# Mutating an antibody Fv against a Knr4/Smi1-like protein

Target, a bacterial Knr4/Smi1-like domain-containing protein: MSRERIDRELLLLREGNQAAEFFSEARPTVLYRAVPTDGARRGLPVVTDVIVPVPDGYPASLIDLAGLPVGSPFLVLVKGGGNNQGIVTVDGRQWQLASYHPHNGGGGPPWDQLHHGFHTYFDHILAWLHRLN

Starting antibody Fv: VH: DVQLQESGPSLVKPSQTLSLTCSVTGDPNKVNYWSWIRKFPGNRLEYMGYVLPKDKTEYNPSLKSRISITRDTSKNQYYLDLNSVTTEDTATYYCANITGEYWGQGTLVTVSA VL: DIVLTQSPATLSVTPGNSVSLSCRASQSVTQQLHWYQQKSHESPRLLIKYATILESGIPSRFSGSGSGTDFTLSINSVETEDFGMYFCQQSMSFPFTFGGGTKLEIK

Here is the predicted structure of the unmutated complex.
């Protein structure tokens, strides 16, 4: 896990006015705060916090999954067994990890360790939340 | 640590535009999107609206087309314009981050002839 | 708009006793409900986020419970600095709305 890469990518997010934070708990994790959604038109939250685990061997290993607060109305929209990736405690809160695989067979670009990162994964999180229905 | 401070006039005449500025200092890693909230006499709070990146806004329908929330990210400032005010707009105005961890101290604006 | 109804409007308590404040939503807000304290001449202070999560720096005598439409803020062993107004706020659907408040005062 390259902490230098993560710090640089979070700085890019903050320069784009998106708050994000790294937690070095038992499972290293990035938290995107107050991610905007289309929820106002769908009776869903207009923002939500989202976590993403940092893979072992990052950035050689791809970024995968997404976590939502336990009880989130977005979790009921995750189809199949997708809410089956475990519970994580970050920032004093519990989060349900969900199957979301944009770089691993889920319809997004193949992982590019030179150009992809948590700053580009944010765009995948935006698209994911928009498509949950 | 994050600090927010409202500034602007304390007295506005009916039919004029109320214009307030929220200045933000401190750690940008803790906050992102900004909102305006007001507290009327009698302890009623109203969420007025917020601004997101690329100047996407959401406004309380109770304010209709009278409200505009804008930002200048180079100055870390956020602005509230409320047009055509009446005495019913007399309130303490707060800026806050969208999730409510940080609030300004509030500024009382009185609308009076 | 989602209406939040807080009860009681005023709650008188002797310091050292415990209290519970109620917030009821007109429709489900899941756990998208937050609690604020506001003392005279101060800004609102976030106490509890997402119904049950204590905000950093808030004393552990505060706790929250509930989901859906019925929510409770509990203060165990009320201290003199706890007197003031308490508001619930939902973030489920815009416009976000606040309850009418509960005034906690010394008995």
């Amino acid at each position: 896990m390259s902490r230098e890469r993560i710090d640089r990518e979070l700085l890019l997010l903050r320069e784009g006015n998106q708050a994000a934070e790294f937690f070095s708990e038992a499972r290293p994790t990035v938290l995107y705060r107050a991610v905007p959604t289309d929820g106002a038109r769908r009776g869903l939250p207009v923002v939500t916090d989202v976590i993403v685990p940092v893979p072992d061997g990052y950035p050689a290993s791809l970024i995968d999954l997404a976590g939502l607060p336990v009880g989130s109305p977005f979790l009921v929209l995750v189809k199949g067994g997708g809410n089956n990736q475990g519970i994580v405690t970050v920032d004093g809160r519990q989060w349900q990890l969900a199957s979301y695989h944009p770089h691993n067979g889920g319809g997004g670009p193949p992982w590019d360790q030179l150009h992809h990162g948590f700053h580009t994964y944010f765009d995948h999180i935006l698209a994911w939340l928009h498509r949950l229905n | 640590d994050v600090q927010l401070q409202e500034s602007g006039p304390s007295l506005v005449k009916p039919s004029q535009t109320l214009s307030l500025t929220c200045s933000v200092t401190g750690d940008p890693n803790k906050v992102n999107y900004w909102s305006w909230i007001r507290k009327f006499p009698g302890n009623r709070l109203e969420y007025m609206g917020y601004v997101l990146p690329k100047d996407k806004t959401e406004y309380n329908p109770s304010l209709k087309s009278r409200i505009s929330i804008t930002r200048d990210t180079s100055k870390n400032q956020y602005y509230l314009d409320l047009n055509s005010v009446t005495t019913e707009d007399t309130a303490t105005y707060y800026c806050a981050n969208i999730t409510g961890e940080y609030w300004g101290q509030g500024t009382l604006v009185t609308v009076s002839a | 708009d989602i209406v939040l109804t807080q009860s009681p409007a005023t709650l008188s308590v002797t310091p050292g006793n415990s209290v519970s404040l109620s917030c009821r939503a007109s429709q489900s807000v899941t756990q998208q409900l937050h609690w604020y304290q506001q003392k005279s001449h101060e800004s609102p202070r976030l106490l509890i986020k997402y119904a049950t999560i204590l905000e950093s720096g808030i004393p552990s005598r505060f706790s929250g419970s509930g989901s859906g439409t019925d929510f409770t803020l509990s203060i165990n062993s009320v201290e003199t600095e706890d007197f003031g107004m308490y508001f619930c706020q939902q973030s489920m659907s815009f416009p976000f709305t606040f309850g009418g408040g509960t005034k906690l005062e010394i008995k």

The site centred on target loops. In the starting model, heavy-chain CDR-H1 lay against target Gln18, Ala19, Arg33, Ala34 and Pro36, while loops from both antibody chains met a hydrophobic stretch formed by target Pro45, Val46 and Val47. Numbering is sequential along each chain and follows no antibody scheme.

All structures and effects on binding were computed, not measured. Each design was made from, and compared with, the best one so far, called the parent sequence.

## The heavy-chain loops

The first design changed heavy-chain isoleucine 98 to tyrosine in CDR-H3, where the isoleucine rested against target Val47. Predicted affinity decreased sharply, and the parent sequence was retained. No reliable binding arrangement emerged, but the aromatic ring may have been too bulky for the space beside the valine.

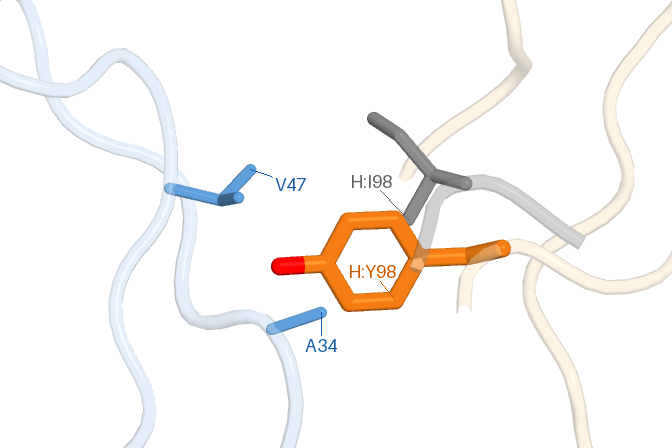
Heavy-chain isoleucine 98 (gray) to tyrosine (orange), with target Ala34 and Val47 (blue). Here and below, any dashes link polar atoms that lie close in one sampled model; a bond that most other predictions lack is treated as absent in the text.

In CDR-H1, mutating heavy-chain asparagine 32 to leucine replaced a residue that touched target Ala19 and hydrogen-bonded to the backbone of target Arg33. This was predicted to destabilize the complex greatly and was dropped. The antibody could not be placed with confidence, perhaps because leucine, though similar in size, cannot form side-chain hydrogen bonds.

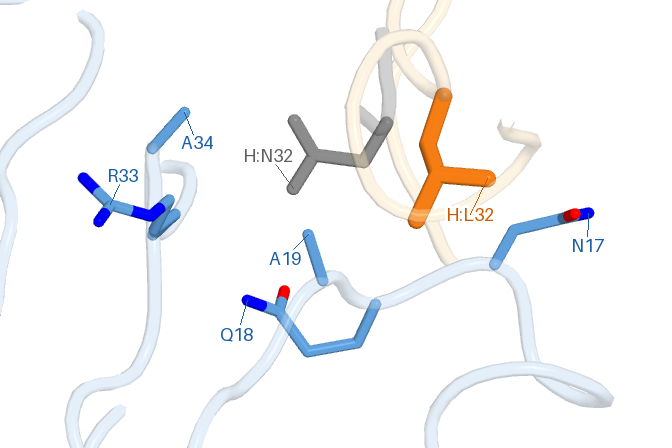
Heavy-chain asparagine 32 to leucine, with target Asn17, Ala19 and Arg33.

Heavy-chain isoleucine 98 to threonine revisited the contact with target Val47. The predicted effect was negative, so isoleucine stayed. The modelled arrangement was uncertain, but threonine, being smaller and more polar, probably covered the valine less well.

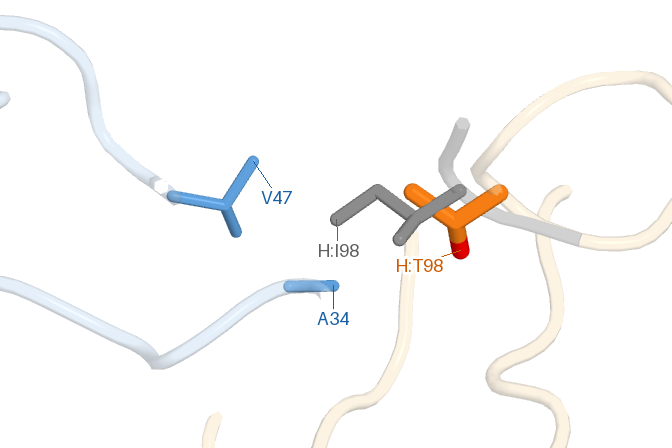
Heavy-chain isoleucine 98 to threonine, beside target Ala34 and Val47.

Heavy-chain valine 31 to alanine shortened a CDR-H1 side chain that only grazed target Ala19. Predicted affinity increased, and this design became the parent sequence. Alanine grazed the same residue, while heavy-chain Lys30 came near the similarly charged target Arg33. These contacts did not explain the gain.

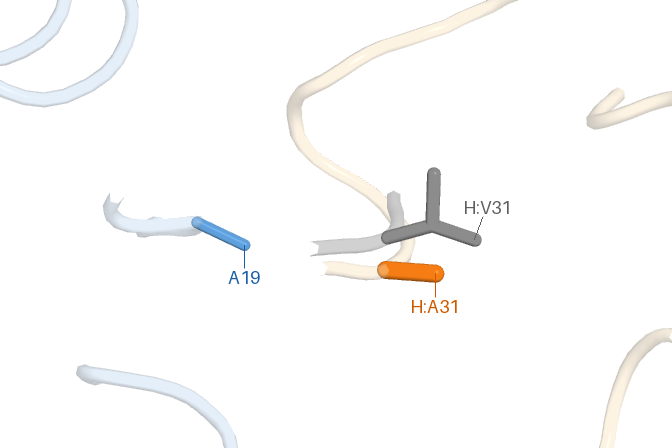
Heavy-chain valine 31 to alanine, beside target Ala19.

Next came heavy-chain asparagine 32 to tyrosine, where the asparagine lay against target Ala19. The predicted effect was strongly negative, and the mutation was discarded. Tyrosine leaned on target Arg33 instead, and light-chain Met92 reached target Gly43. Together with the leucine result, this suggested that the position suited a compact polar residue.

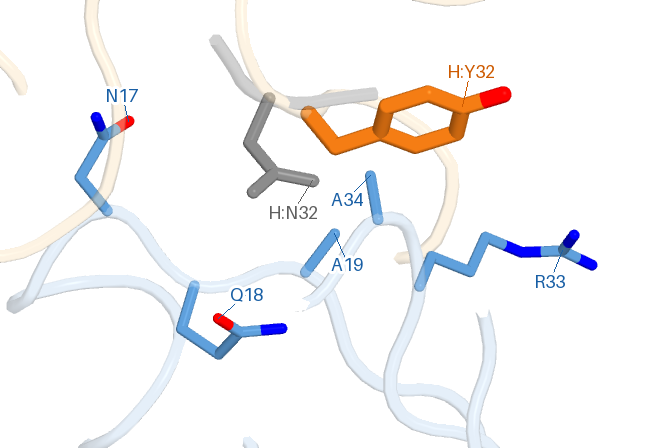
Heavy-chain asparagine 32 to tyrosine, with target Asn17, Ala19 and Arg33.

Heavy-chain proline 28 to tyrosine altered a CDR-H1 contact with target Arg14. Predicted affinity was essentially unchanged, and proline was kept. Tyrosine preserved that contact, while heavy-chain Asn32 gained a hydrogen bond to target Gln18 and heavy-chain Leu52 left target Pro36, changes that may have offset each other.

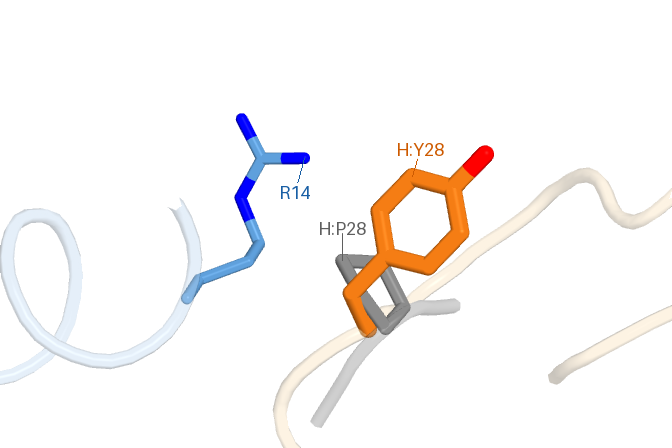
Heavy-chain proline 28 to tyrosine, beside target Arg14.

In CDR-H2, heavy-chain tyrosine 50 to arginine replaced a ring that sat against target Val46. A large decrease in predicted affinity left the parent sequence in place. No dependable structure resulted, but a positive charge was probably a poor partner for this nonpolar surface.

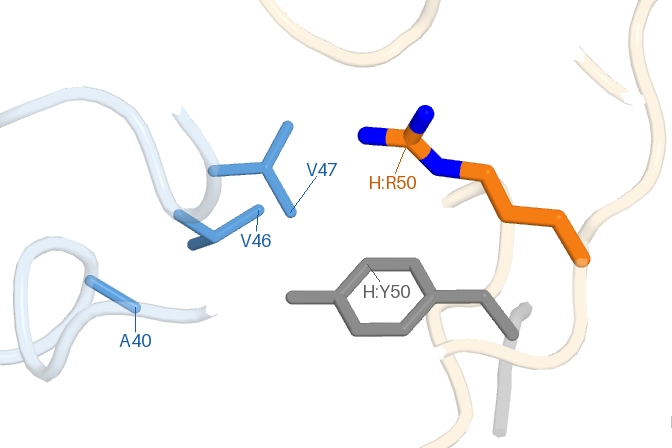
Heavy-chain tyrosine 50 to arginine, with target Ala40, Val46 and Val47.

## The flanks of the site

Light-chain glutamine 31 to aspartate changed a CDR-L1 residue that made only glancing contact with target Val70. The mutation was predicted to stabilize the complex substantially and was carried forward. Aspartate settled against target Gly71, while heavy-chain Leu52 lost its packing with target Pro36. Glycine leaves the backbone accessible, so a shorter side chain may have fitted this loop more closely, although the new charge could also have contributed.

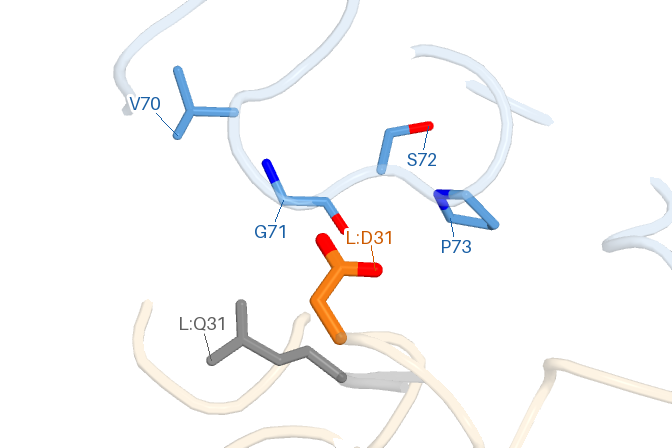
Light-chain glutamine 31 to aspartate, with target Val70, Gly71, Ser72 and Pro73.

In CDR-H1, heavy-chain lysine 30 to asparagine replaced a residue that packed and formed a salt bridge with target Glu21, yet also lay near the positive target Arg33. Predicted affinity decreased steeply, and lysine stayed. Asparagine rested on target Arg33, but heavy-chain Pro28 lost its contact with target Arg14, heavy-chain Asn29 lost its hydrogen bond to Arg14, and light-chain Thr30 left target Pro73. Either the missing salt bridge or this wider loosening could have been responsible.

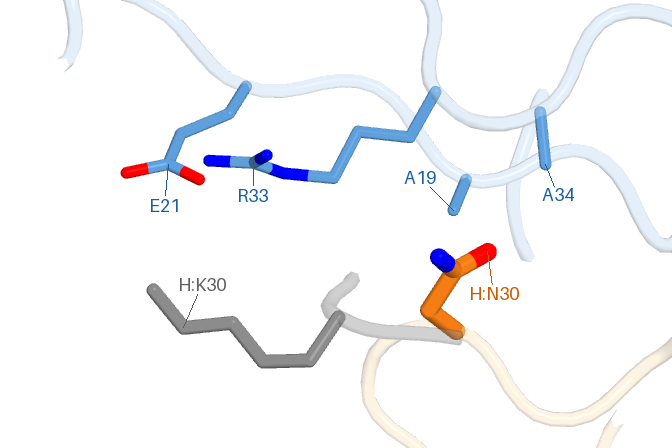
Heavy-chain lysine 30 to asparagine, with target Glu21 and Arg33.

Light-chain methionine 92 to serine shortened a CDR-L3 side chain lying against target Pro45 and Pro73. The design was predicted to destabilize the complex severely and was set aside. Serine merely brushed target Gly43 and Leu44. Packing was also lost between CDR-L1 and target Gly71 and Pro73, and between heavy-chain Asn29 and target Arg14. Methionine's long nonpolar chain probably bridged the proline rings and steadied neighbouring contacts.

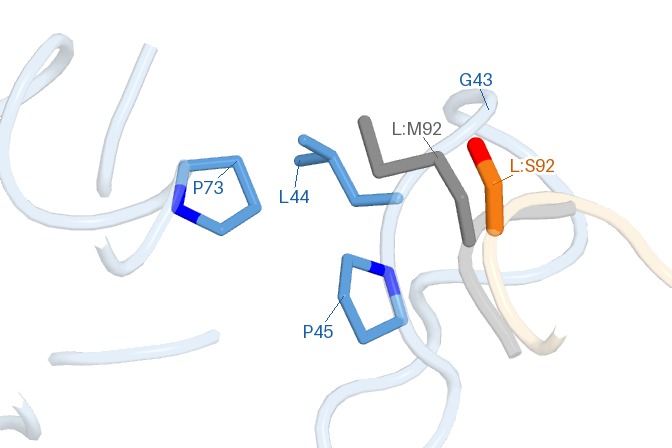
Light-chain methionine 92 to serine, with target Gly43, Leu44, Pro45 and Pro73.

In CDR-L2, light-chain tyrosine 50 to valine exchanged a residue that lay against target Arg93. The predicted effect was negative, and tyrosine was retained. Valine hardly reached the arginine, light-chain Lys49 came near that same positive charge, and heavy-chain Lys30 lost its packing with target Glu21. A broad ring likely offered arginine a better surface than a short branched chain could.

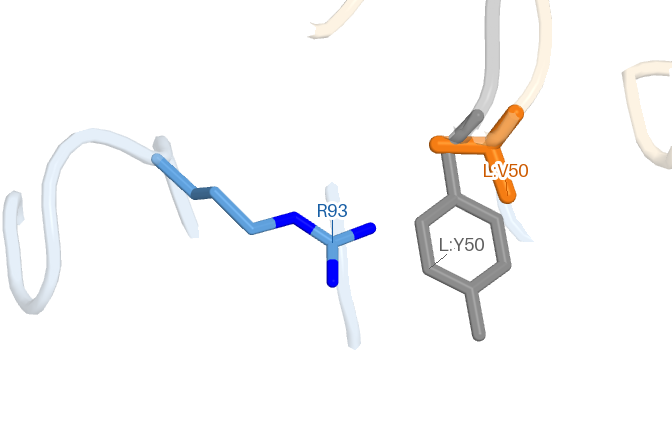
Light-chain tyrosine 50 to valine, beside target Arg93.

## Around target Val47

Heavy-chain threonine 99 to glutamine lengthened a CDR-H3 residue that just skimmed target Val47. The predicted effect was positive, and the mutation joined the parent sequence. Glutamine packed against target Ala34 and Val47 and hydrogen-bonded to target Asp49. Its extra reach apparently let the methylene groups cover nonpolar surface while the amide met the carboxylate.

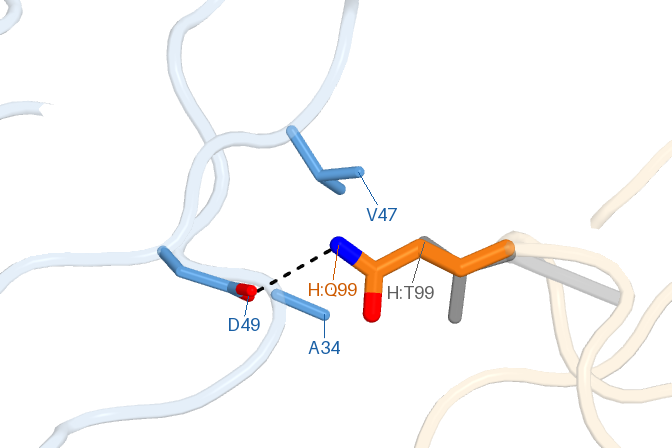
Heavy-chain threonine 99 to glutamine, with target Ala34, Val47 and Asp49.

Heavy-chain leucine 52 to proline altered a CDR-H2 residue by then only loosely touching target Pro36, Val46 and Val47. Predicted affinity decreased, so leucine remained. Proline made no lasting target contact. Heavy-chain Tyr33 and Pro53 both left target Pro36, meeting target Val47 and Asn17 respectively, and Tyr33 lost its hydrogen bond to target Gln18. Proline's constrained backbone may have reshaped the loop and displaced its neighbours.

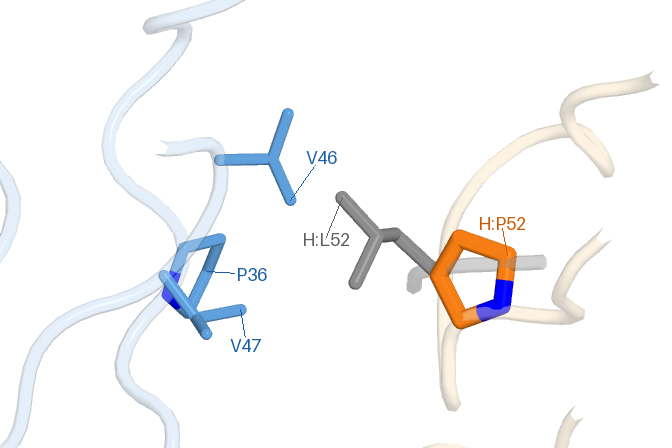
Heavy-chain leucine 52 to proline, with target Pro36, Val46 and Val47.

## The rim and the patch at target Val46

Light-chain phenylalanine 94 to tryptophan enlarged a CDR-L3 residue with no consistent target contact. The predicted effect was roughly neutral, and the mutation was not adopted. Tryptophan reached target Ala40, but touching so small a side chain presumably added little.

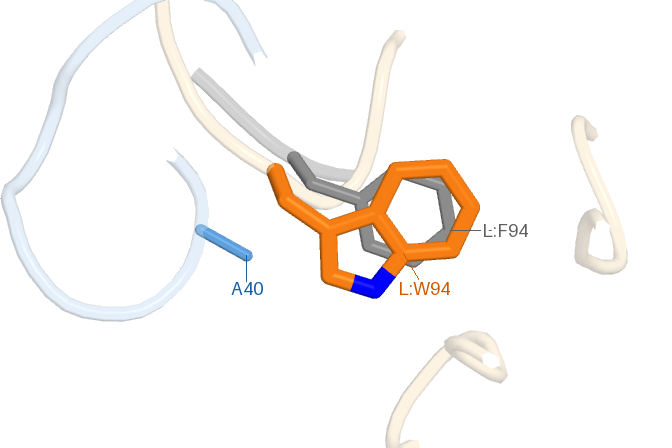
Light-chain phenylalanine 94 to tryptophan, beside target Ala40.

In CDR-L2, light-chain isoleucine 53 to asparagine changed another residue resting on target Arg93. Predicted affinity held about steady, and the parent sequence stood. Asparagine made the same contact, suggesting that this position did not require a hydrophobic side chain.

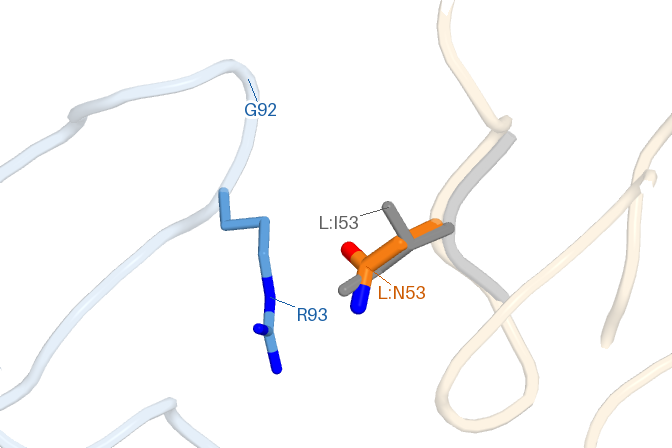
Light-chain isoleucine 53 to asparagine, with target Gly92 and Arg93.

Heavy-chain lysine 30 to leucine returned to the residue paired with target Glu21 and close to target Arg33. Little changed in predicted affinity, and lysine was kept. Leucine only brushed target Ala19, Glu21 and Arg33, so relief from repulsion may have balanced the lost salt bridge. Although the parent sequence had since changed, this suggested that asparagine's earlier penalty arose mainly from disturbing other contacts.

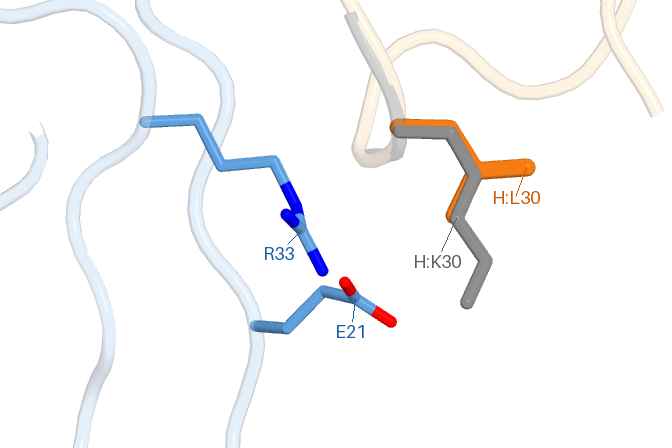
Heavy-chain lysine 30 to leucine, with target Glu21 and Arg33.

Heavy-chain tyrosine 50 to tryptophan enlarged the CDR-H2 ring lying on target Val46. It was predicted to destabilize the complex greatly and was rejected. Tryptophan touched target Val46 and Val47, but the antibody shifted on the target. Heavy-chain Lys54 gained a salt bridge to target Asp123, while heavy-chain Asn32 lost its hydrogen bond to the backbone of target Asn17 and heavy-chain Glu58 left target Ala40. The larger ring probably fitted only by pushing the interface out of register.

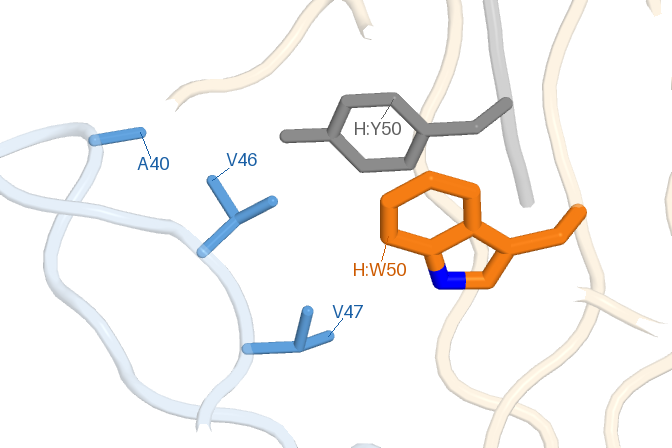
Heavy-chain tyrosine 50 to tryptophan, with target Ala40, Val46 and Val47.

## The interface as a whole

The best design combined heavy-chain valine 31 to alanine, light-chain glutamine 31 to aspartate and heavy-chain threonine 99 to glutamine. Its predicted affinity was far above that of the starting antibody, and its interface was modelled with confidence.

Final sequence: VH: DVQLQESGPSLVKPSQTLSLTCSVTGDPNKANYWSWIRKFPGNRLEYMGYVLPKDKTEYNPSLKSRISITRDTSKNQYYLDLNSVTTEDTATYYCANIQGEYWGQGTLVTVSA VL: DIVLTQSPATLSVTPGNSVSLSCRASQSVTDQLHWYQQKSHESPRLLIKYATILESGIPSRFSGSGSGTDFTLSINSVETEDFGMYFCQQSMSFPFTFGGGTKLEIK

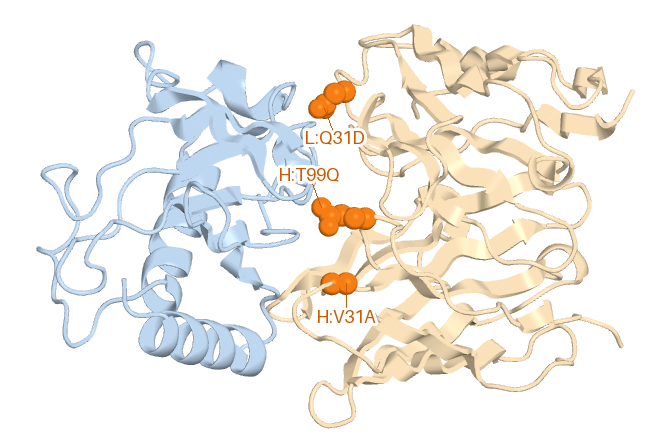
The final complex, with the target pale blue, the antibody pale orange and the mutated side chains as orange spheres.

The predictions favored closely sized, largely nonpolar partners for the target's hydrophobic surface: heavy-chain Tyr50 on target Val46, heavy-chain Ile98 on target Val47, and light-chain Met92 across target Pro45 and Pro73. Around these, they favored a compact amide at heavy-chain 32, a longer amide at heavy-chain 99 reaching target Asp49, aspartate at light-chain 31 beside target Gly71, and an aromatic ring at light-chain 50 against target Arg93. Alanine was preferred to valine at heavy-chain 31, for reasons that remained unclear.

Heavy-chain 28 and light-chain 53 and 94 tolerated the substitutions tried, whereas heavy-chain 30 accepted leucine but not asparagine. The predictions argued against extra bulk at heavy-chain 32, 50 or 98, a nonpolar residue at heavy-chain 32, positive charge at heavy-chain 50, proline at heavy-chain 52, and smaller side chains at heavy-chain 98 or light-chain 50 and 92.